# Fitting a nanobody to an RNase H domain

An arginine on a strand of the target lies among the acidic and aromatic side chains of a nanobody loop, offering both a charge to pair with and a surface to lean on. The target is an RNase H type-1 domain-containing protein from Clostridium symbiosum.

Target sequence: MYEVEIRIGANANKYWGKMQFEAKNQIHKKEIEGERSASKQSNTLEALICCLKALNKPCMLSIYSTEDYIISAFQQGWLQNWQKNNWKNSQGNTIRNAEQWKELWELLKPHSRRVMKGD

Starting nanobody sequence: EVQLLESGGGEVQPGGSLRLSCAASGFTFSDNILSWYRQAPGKQREWVSVIWPDDEAFYAESVKGRFTISRDNAKNTLYLQMSSLRAEDTAVYYCAKRKDRKSTFAKKYWGQGTLVTVKP

Modelled complex:
Amino acid sequence: MYEVEIRIGANANKYWGKMQFEAKNQIHKKEIEGERSASKQSNTLEALICCLKALNKPCMLSIYSTEDYIISAFQQGWLQNWQKNNWKNSQGNTIRNAEQWKELWELLKPHSRRVMKGD
Amino acid sequence: EVQLLESGGGEVQPGGSLRLSCAASGFTFSDNILSWYRQAPGKQREWVSVIWPDDEAFYAESVKGRFTISRDNAKNTLYLQMSSLRAEDTAVYYCAKRKDRKSTFAKKYWGQGTLVTVKP
């Protein structure tokens, strides 16, 4: 099992992720990026999705983002509550970016993770 | 000067238990991310467990359910409780402190290690 560090970012036209892990006493790095016209929040989610798709075994993930919407979803338990409530908010409406959150939930299942604010 | 001193290693039979300790000084113990690593002879050092300042803890899959990381902030001591020990757990165990809280792969301060031997 690997410790993997993931740093994600985005703007309205682009997303990126930087991944690091240690193997054979060396730090290995992988970067992902893509063009996507969407909100910064949706593009930040896309960055994380792409990073997780590059993993092929269970990892301990240290995930860093500056996007408070993302940080709060993990740290304050919103994601778990959304999953339990069929991806609806407290007002009964389907959450923003529901399909990305559903995909992310499934991709995260094999992993342990801690999501933190940072760049 | 950061100092980390591991103790509690020794020989044990398969299925046995040991508790490792890491006495720490030279930094604010309660504010730091602390980890256990291990290195078997001829193998790469591998991550075992980490504990965060809020006591959230994570484990490598190979030890999950068998090992427990904890700490005592009053004694500035990190612990690793090991149970259901197996031959593949034989290694020198190191405690580590990150030099920088912002990166998992920041350089670390390391202890000198304590040897755990699980007889075949």

Every structure and every effect on binding here is computed from a modelled interface, not measured. Numbering runs sequentially along each chain and follows no antibody scheme.

That arginine is the target's Arg114. In the starting binder, Asp54 and Glu56 of CDR2 form salt bridges with it, while Trp52 and Phe58 rest against it. CDR3 lies by the target's Glu3, Glu5 and Arg7, and framework residues Tyr37, Gln44 and Trp47 also touch the target. Each design edits the template, meaning the best binder so far.

## Design 1: Thr104Phe/Phe105His

What happens when neighboring CDR3 residues become phenylalanine and histidine?

Prediction: The pair is expected to hurt binding badly. Thr104 hydrogen-bonds to the target's Ser62 and, through its backbone, Glu5, while Phe105 lies across target residues including Gln20, Phe21 and Ile27. The variant cannot be placed reliably. Crowding at 104 or a more polar ring at 105 could be responsible.

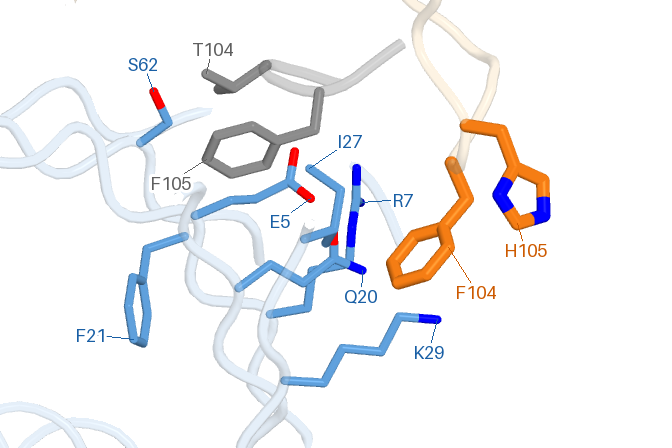
Thr104Phe/Phe105His laid onto the template's pose near target Glu5, Gln20, Phe21 and Ser62, with old side chains gray, new ones orange and target residues blue. Here and below, any dashes link polar atoms that lie close in one sampled model; the text follows the consensus of the predictions, so the two can differ.

## Design 2: Ala106Ser

Does adding a hydroxyl at CDR3 position 106 matter?

Prediction: The edit is predicted to improve binding. Neither alanine nor serine touches the target consistently. Elsewhere, the binder's Gln44 gains packing against target Asn25, and its Phe105 loses contact with target Val4. These changes do not explain the gain. Ser106 is carried into the new template.

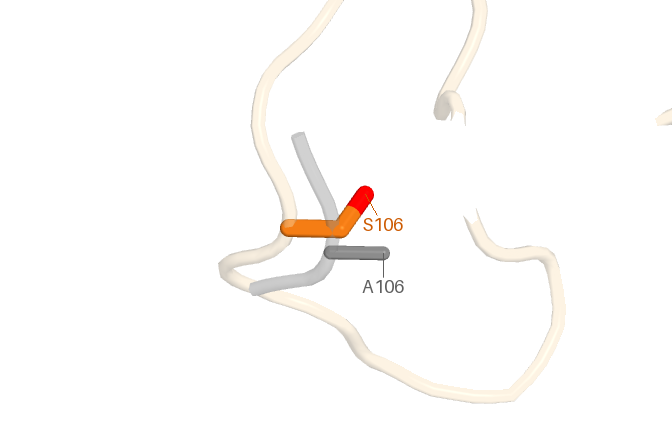
Ala106Ser, with no target residue near enough to draw.

## Design 3: Leu34Phe/Thr104Gly

How does a ring in CDR1 combine with glycine in CDR3?

Prediction: Together they are predicted to impair binding severely. Leu34 has no stable target contact, whereas Thr104 in this template rests against the target's Glu3 and Glu5 and hydrogen-bonds to Glu5. No dependable pose emerges, and this design alone cannot separate the edits.

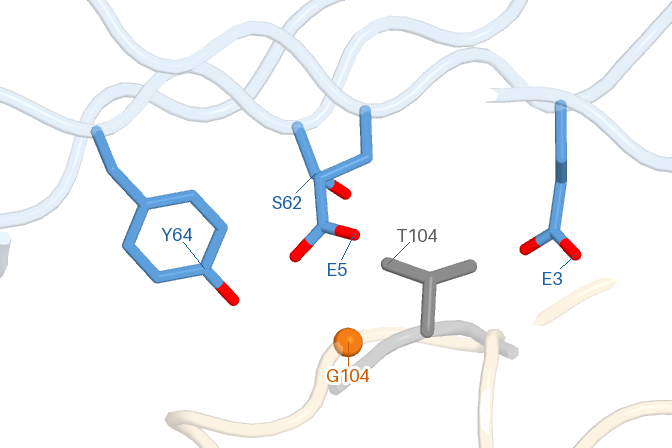
Thr104Gly beside target Glu3, Glu5, Ser62 and Tyr64.

## Design 4: Thr104Gly

What does the glycine do by itself?

Prediction: Alone, it is expected to hurt binding greatly. Threonine's side-chain contacts with the target's Glu3 and Glu5 are removed, and the binder's position becomes uncertain. This template may need those contacts, or a stiffer loop than glycine allows. The edit could account for the previous result.

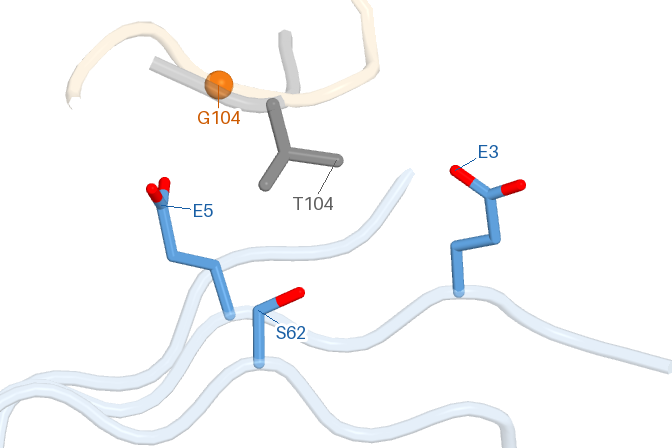
Thr104Gly with target Glu3, Glu5 and Ser62.

## Design 5: Trp52Ser/Phe58Tyr

What if one CDR2 ring gives way to serine and another gains a hydroxyl?

Prediction: These edits are predicted to impair binding sharply. Trp52 covers the target's Arg114 and Met116, and Phe58 meets its Met60, Ser112, Arg113 and Arg114. The variant finds no clear placement. Lost ring packing is a plausible cause, but tyrosine's own effect is unknown.

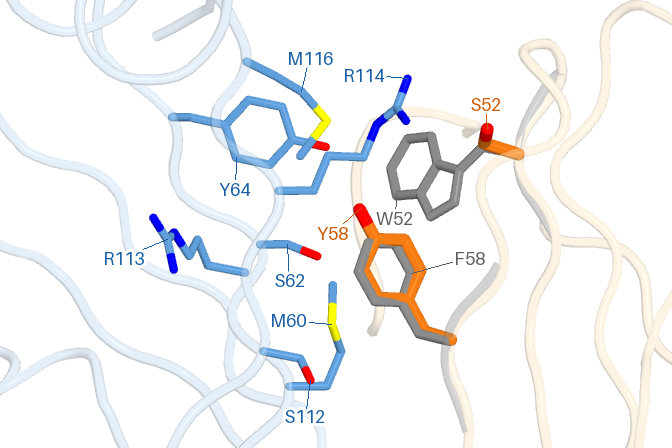
Trp52Ser/Phe58Tyr overlaid on the template's pose, near target Met60, Arg114 and Met116.

## Design 6: Phe58Val

How does a smaller, branched hydrophobic residue fare at 58?

Prediction: Valine is expected to hurt binding substantially. Phenylalanine spans the target's Met60 and the strand from Ser112 to Arg114. Valine is probably too short to bridge them, though its model is too uncertain to show new contacts.

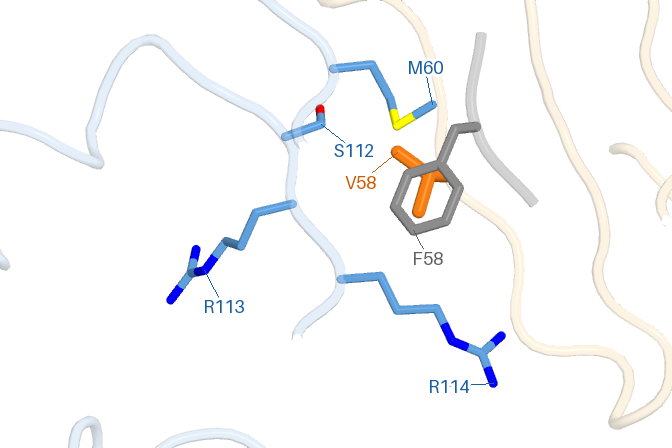
Phe58Val by target Met60, Ser112, Arg113 and Arg114.

## Design 7: Trp52Val

What follows from placing valine at 52?

Prediction: The swap is predicted to impair binding severely. The broad indole that lies on the target's Arg114 and Met116 is gone, and no trustworthy pose remains. Flat rings pack well against arginine and methionine, so hydrophobicity alone may be insufficient here.

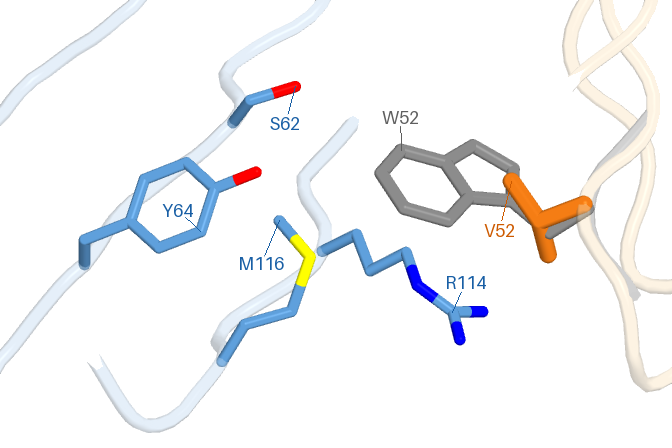
Trp52Val set onto the template's pose, with target Ser62, Tyr64, Arg114 and Met116.

## Design 8: Lys102Tyr

What is the effect of trading a CDR3 lysine for tyrosine?

Prediction: The trade is expected to hurt binding badly. Lys102 hydrogen-bonds to the target's Arg7 through its backbone, which tyrosine could also do, yet the variant has no reliable placement. The contacts do not explain this result.

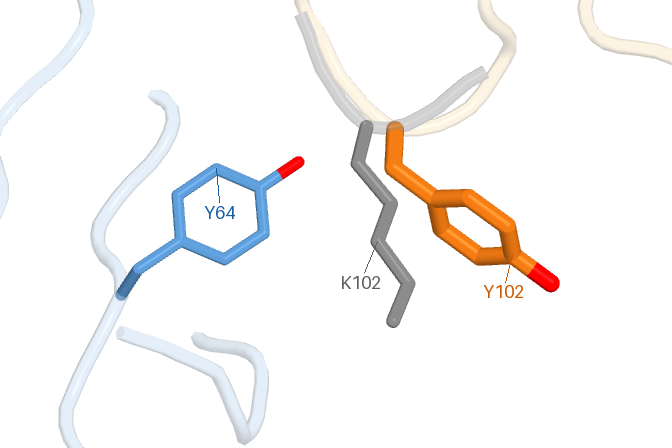
Lys102Tyr near target Tyr64.

## Design 9: Asp55Gly/Thr104Gly

How does the binder respond to glycines in both CDR2 and CDR3?

Prediction: The combination is predicted to impair binding greatly. Asp55 makes no lasting target contact, while Thr104 engages the target's Glu3 and Glu5. The pose is unresolved, as with Thr104Gly alone, so Asp55Gly brings no evident rescue.

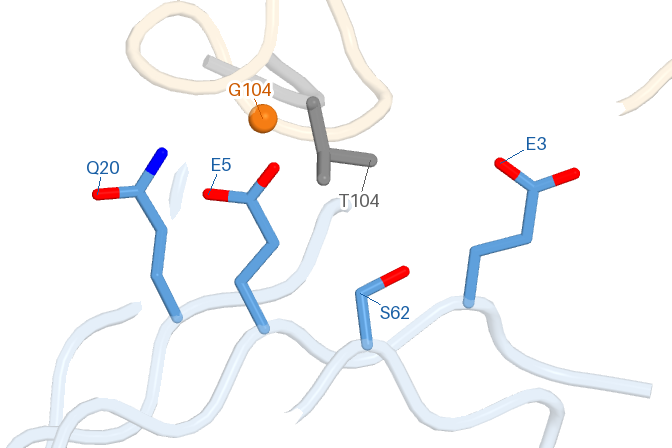
Thr104Gly among target Glu3, Glu5, Gln20 and Ser62.

## Design 10: Trp52Phe/Thr104Gly

What happens when phenylalanine at 52 accompanies glycine at 104?

Prediction: The pair is predicted to improve binding greatly. Phe52 keeps tryptophan's contacts with the target's Arg114 and Met116 and adds Met60. Gly104 gives up threonine's contacts with target Glu3 and Glu5, and its backbone hydrogen-bonds to target Arg7.

The pose shifts. The binder's Ser35 gains a hydrogen bond to target Glu3, and its Tyr37 now packs against that glutamate. Binder Gln44 trades packing on target Asn25 for a hydrogen bond to target Tyr2, and binder Phe105 leaves the target's Glu3 and Phe21.

Since Thr104Gly alone is expected to hurt, the smaller ring may permit a pose that suits glycine. Trp52Phe is never tried alone, however, so it cannot take sole credit. Both edits join Ser106 in the template.

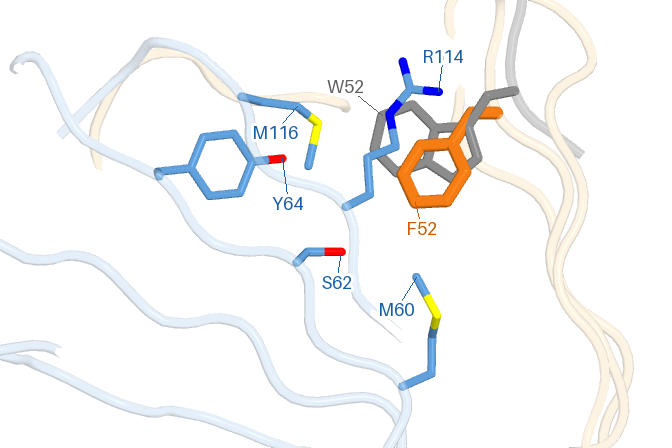
Trp52Phe with target Met60, Arg114 and Met116.

## Design 11: Phe58Met

How does a flexible hydrophobic chain compare with the ring at 58?

Prediction: Methionine is expected to hurt binding severely. Phe58 now rests on the target's Met60, Arg113 and Arg114, and its replacement leaves the docking uncertain. Together with the valine result, this suggests a need for a rigid, flat face.

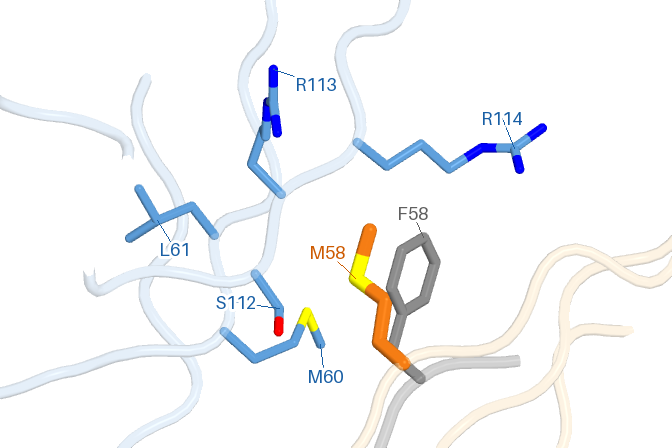
Phe58Met beside target Met60, Arg113 and Arg114.

## Design 12: Arg98Leu

What if leucine replaces this CDR3 arginine?

Prediction: The edit is predicted to impair binding sharply. In this template, Arg98 forms salt bridges with the target's Glu3 and Glu5 and hydrogen-bonds to its Ser62. Leucine offers neither charge nor side-chain donors, which probably explains why no convincing pose appears.

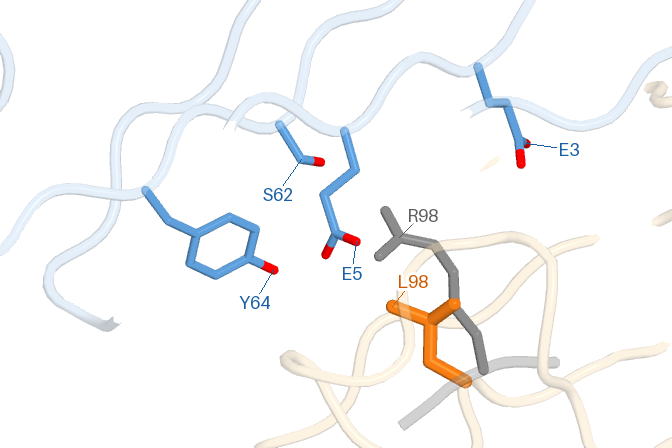
Arg98Leu facing target Glu3, Glu5, Ser62 and Tyr64.

## Design 13: Val50His/Phe52Ser

How do more polar residues fare at these CDR2 positions?

Prediction: They are expected to hurt binding greatly. Val50 sits against the target's Glu3 and Met60, and Phe52 against its Met60, Arg114 and Met116. The variant cannot be positioned with confidence. Either edit might spoil the nonpolar cover over that methionine patch.

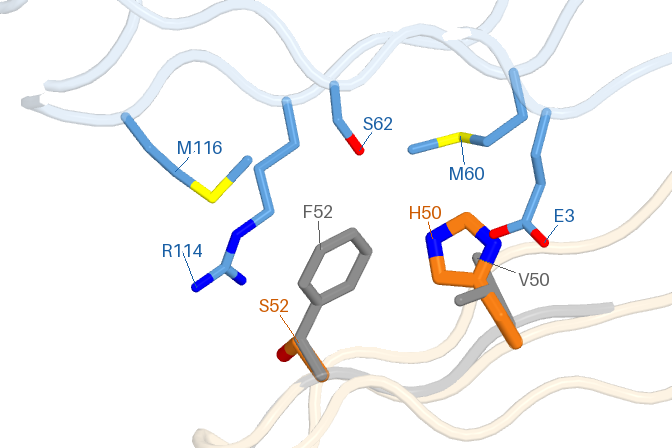
Val50His/Phe52Ser mapped onto the template's pose, near target Glu3, Met60, Arg114 and Met116.

## Design 14: Glu56Tyr

What comes of exchanging a CDR2 acid for an aromatic ring?

Prediction: Tyrosine is predicted to impair binding severely. The salt bridge from Glu56 to the target's Arg114 is removed, and the model settles on no firm pose. Charge pairing seems important here, even with the binder's Asp54 still present.

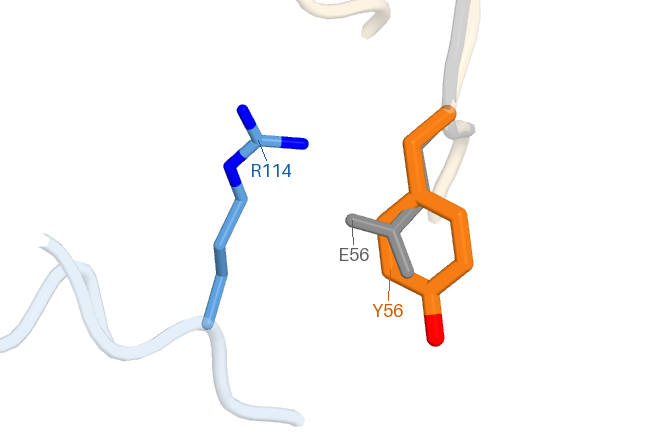
Glu56Tyr superposed on the template's pose beside target Arg114.

## Design 15: Val50Trp/Phe58Val

What happens when position 50 grows and position 58 shrinks?

Prediction: Moving the bulk is expected to hurt binding badly. Val50 and Phe58 both touch the target's Met60, and their replacements yield no dependable arrangement. Phe58Val already fares poorly in an earlier template, so tryptophan's share is unclear.

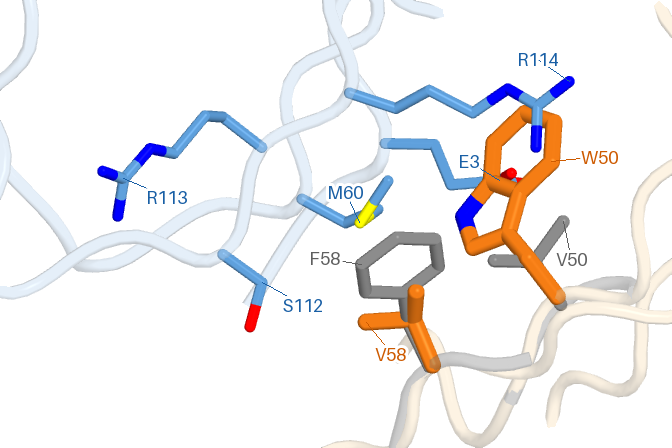
Val50Trp/Phe58Val laid over the template's pose, with target Glu3, Met60 and Arg114.

## Design 16: Leu34Phe

What does the CDR1 phenylalanine do alone?

Prediction: Binding is expected to stay about the same. Neither residue keeps contact with the target, which fits a tolerant position and points to glycine as the likelier problem in design 3. The template retains Leu34.

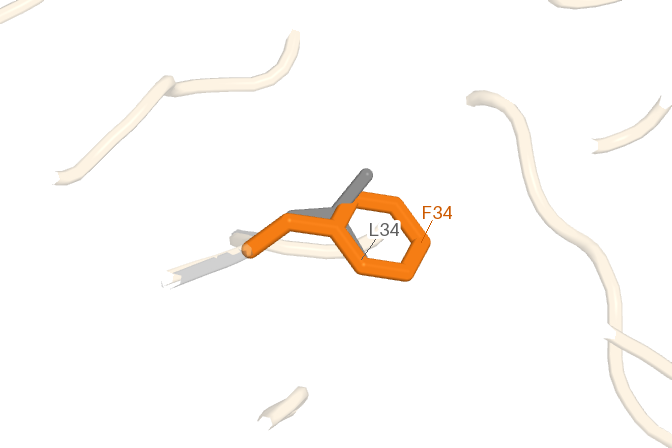
Leu34Phe, with no target residue within drawing range.

## Design 17: Phe52Val/Lys108Asn

How does valine at 52 combine with asparagine in CDR3?

Prediction: Jointly, the edits are predicted to impair binding greatly. They remove the ring on the target's Met60, Arg114 and Met116, along with Lys108's salt bridge to target Glu3. The resulting pose is doubtful, and either loss could be the cause.

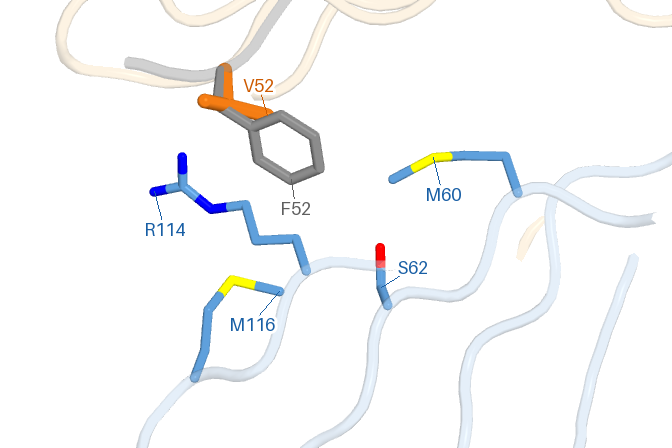
Phe52Val placed on the template's pose near target Met60, Arg114 and Met116.

## Design 18: Phe52Gly/Phe105Val

What if phenylalanines in CDR2 and CDR3 both become smaller residues?

Prediction: The change is expected to hurt binding severely. Glycine removes Phe52's side-chain packing, and valine probably covers less than Phe105, which lies over the target's Glu5, Arg7, Lys18, Met19 and Gln20. No reliable complex emerges, and the effects cannot be separated.

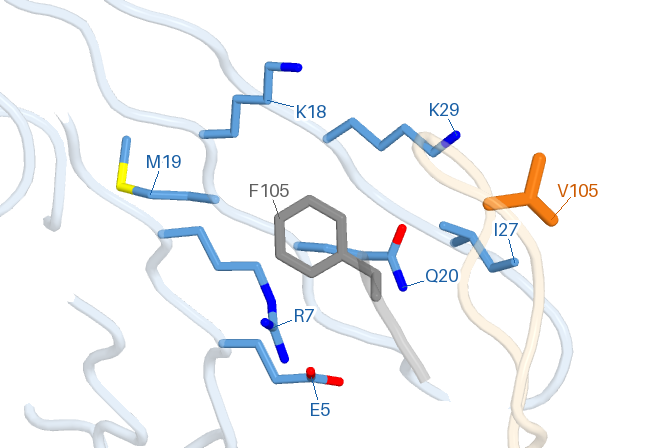
Phe105Val by target Glu5, Arg7, Lys18, Met19 and Gln20.

## The overall best design

Design 10 ranks highest, carrying Trp52Phe/Thr104Gly/Ala106Ser. These edits are predicted to improve binding greatly over the start, and the interface is modelled with confidence.

Final sequence: EVQLLESGGGEVQPGGSLRLSCAASGFTFSDNILSWYRQAPGKQREWVSVIFPDDEAFYAESVKGRFTISRDNAKNTLYLQMSSLRAEDTAVYYCAKRKDRKSGFSKKYWGQGTLVTVKP

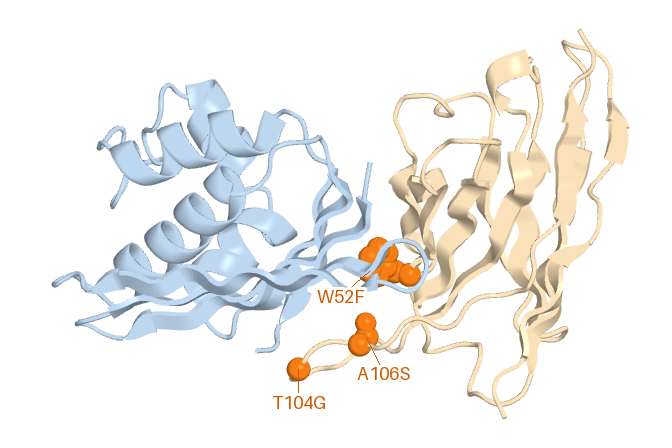
The whole final complex, with the target pale blue, the binder pale orange and the side chains that differ from the start as orange spheres.

## What this target wants

Around the target's Met60, Arg114 and Met116, the predictions favor aromatic packing edged with acids. The binder supplies Phe52 and Phe58, with Trp47 and Val50 also on target Met60, and Asp54 and Glu56 paired with target Arg114.

At the target's Glu3 and Glu5, they favor positive charge and hydrogen-bond donors, most clearly the binder's Arg98, accompanied by Lys108, Ser35, Tyr37 and Ser106. The CDR3 backbone meets target Arg7, and the binder's Phe105 covers the neighboring strands, although its ring is never edited alone.

The predictions argue against nonaromatic residues at binder positions 52 and 58, tyrosine at 56 or 102, and leucine at 98. Glycine at 104 is favored only alongside Phe52, so those two residues are best carried together.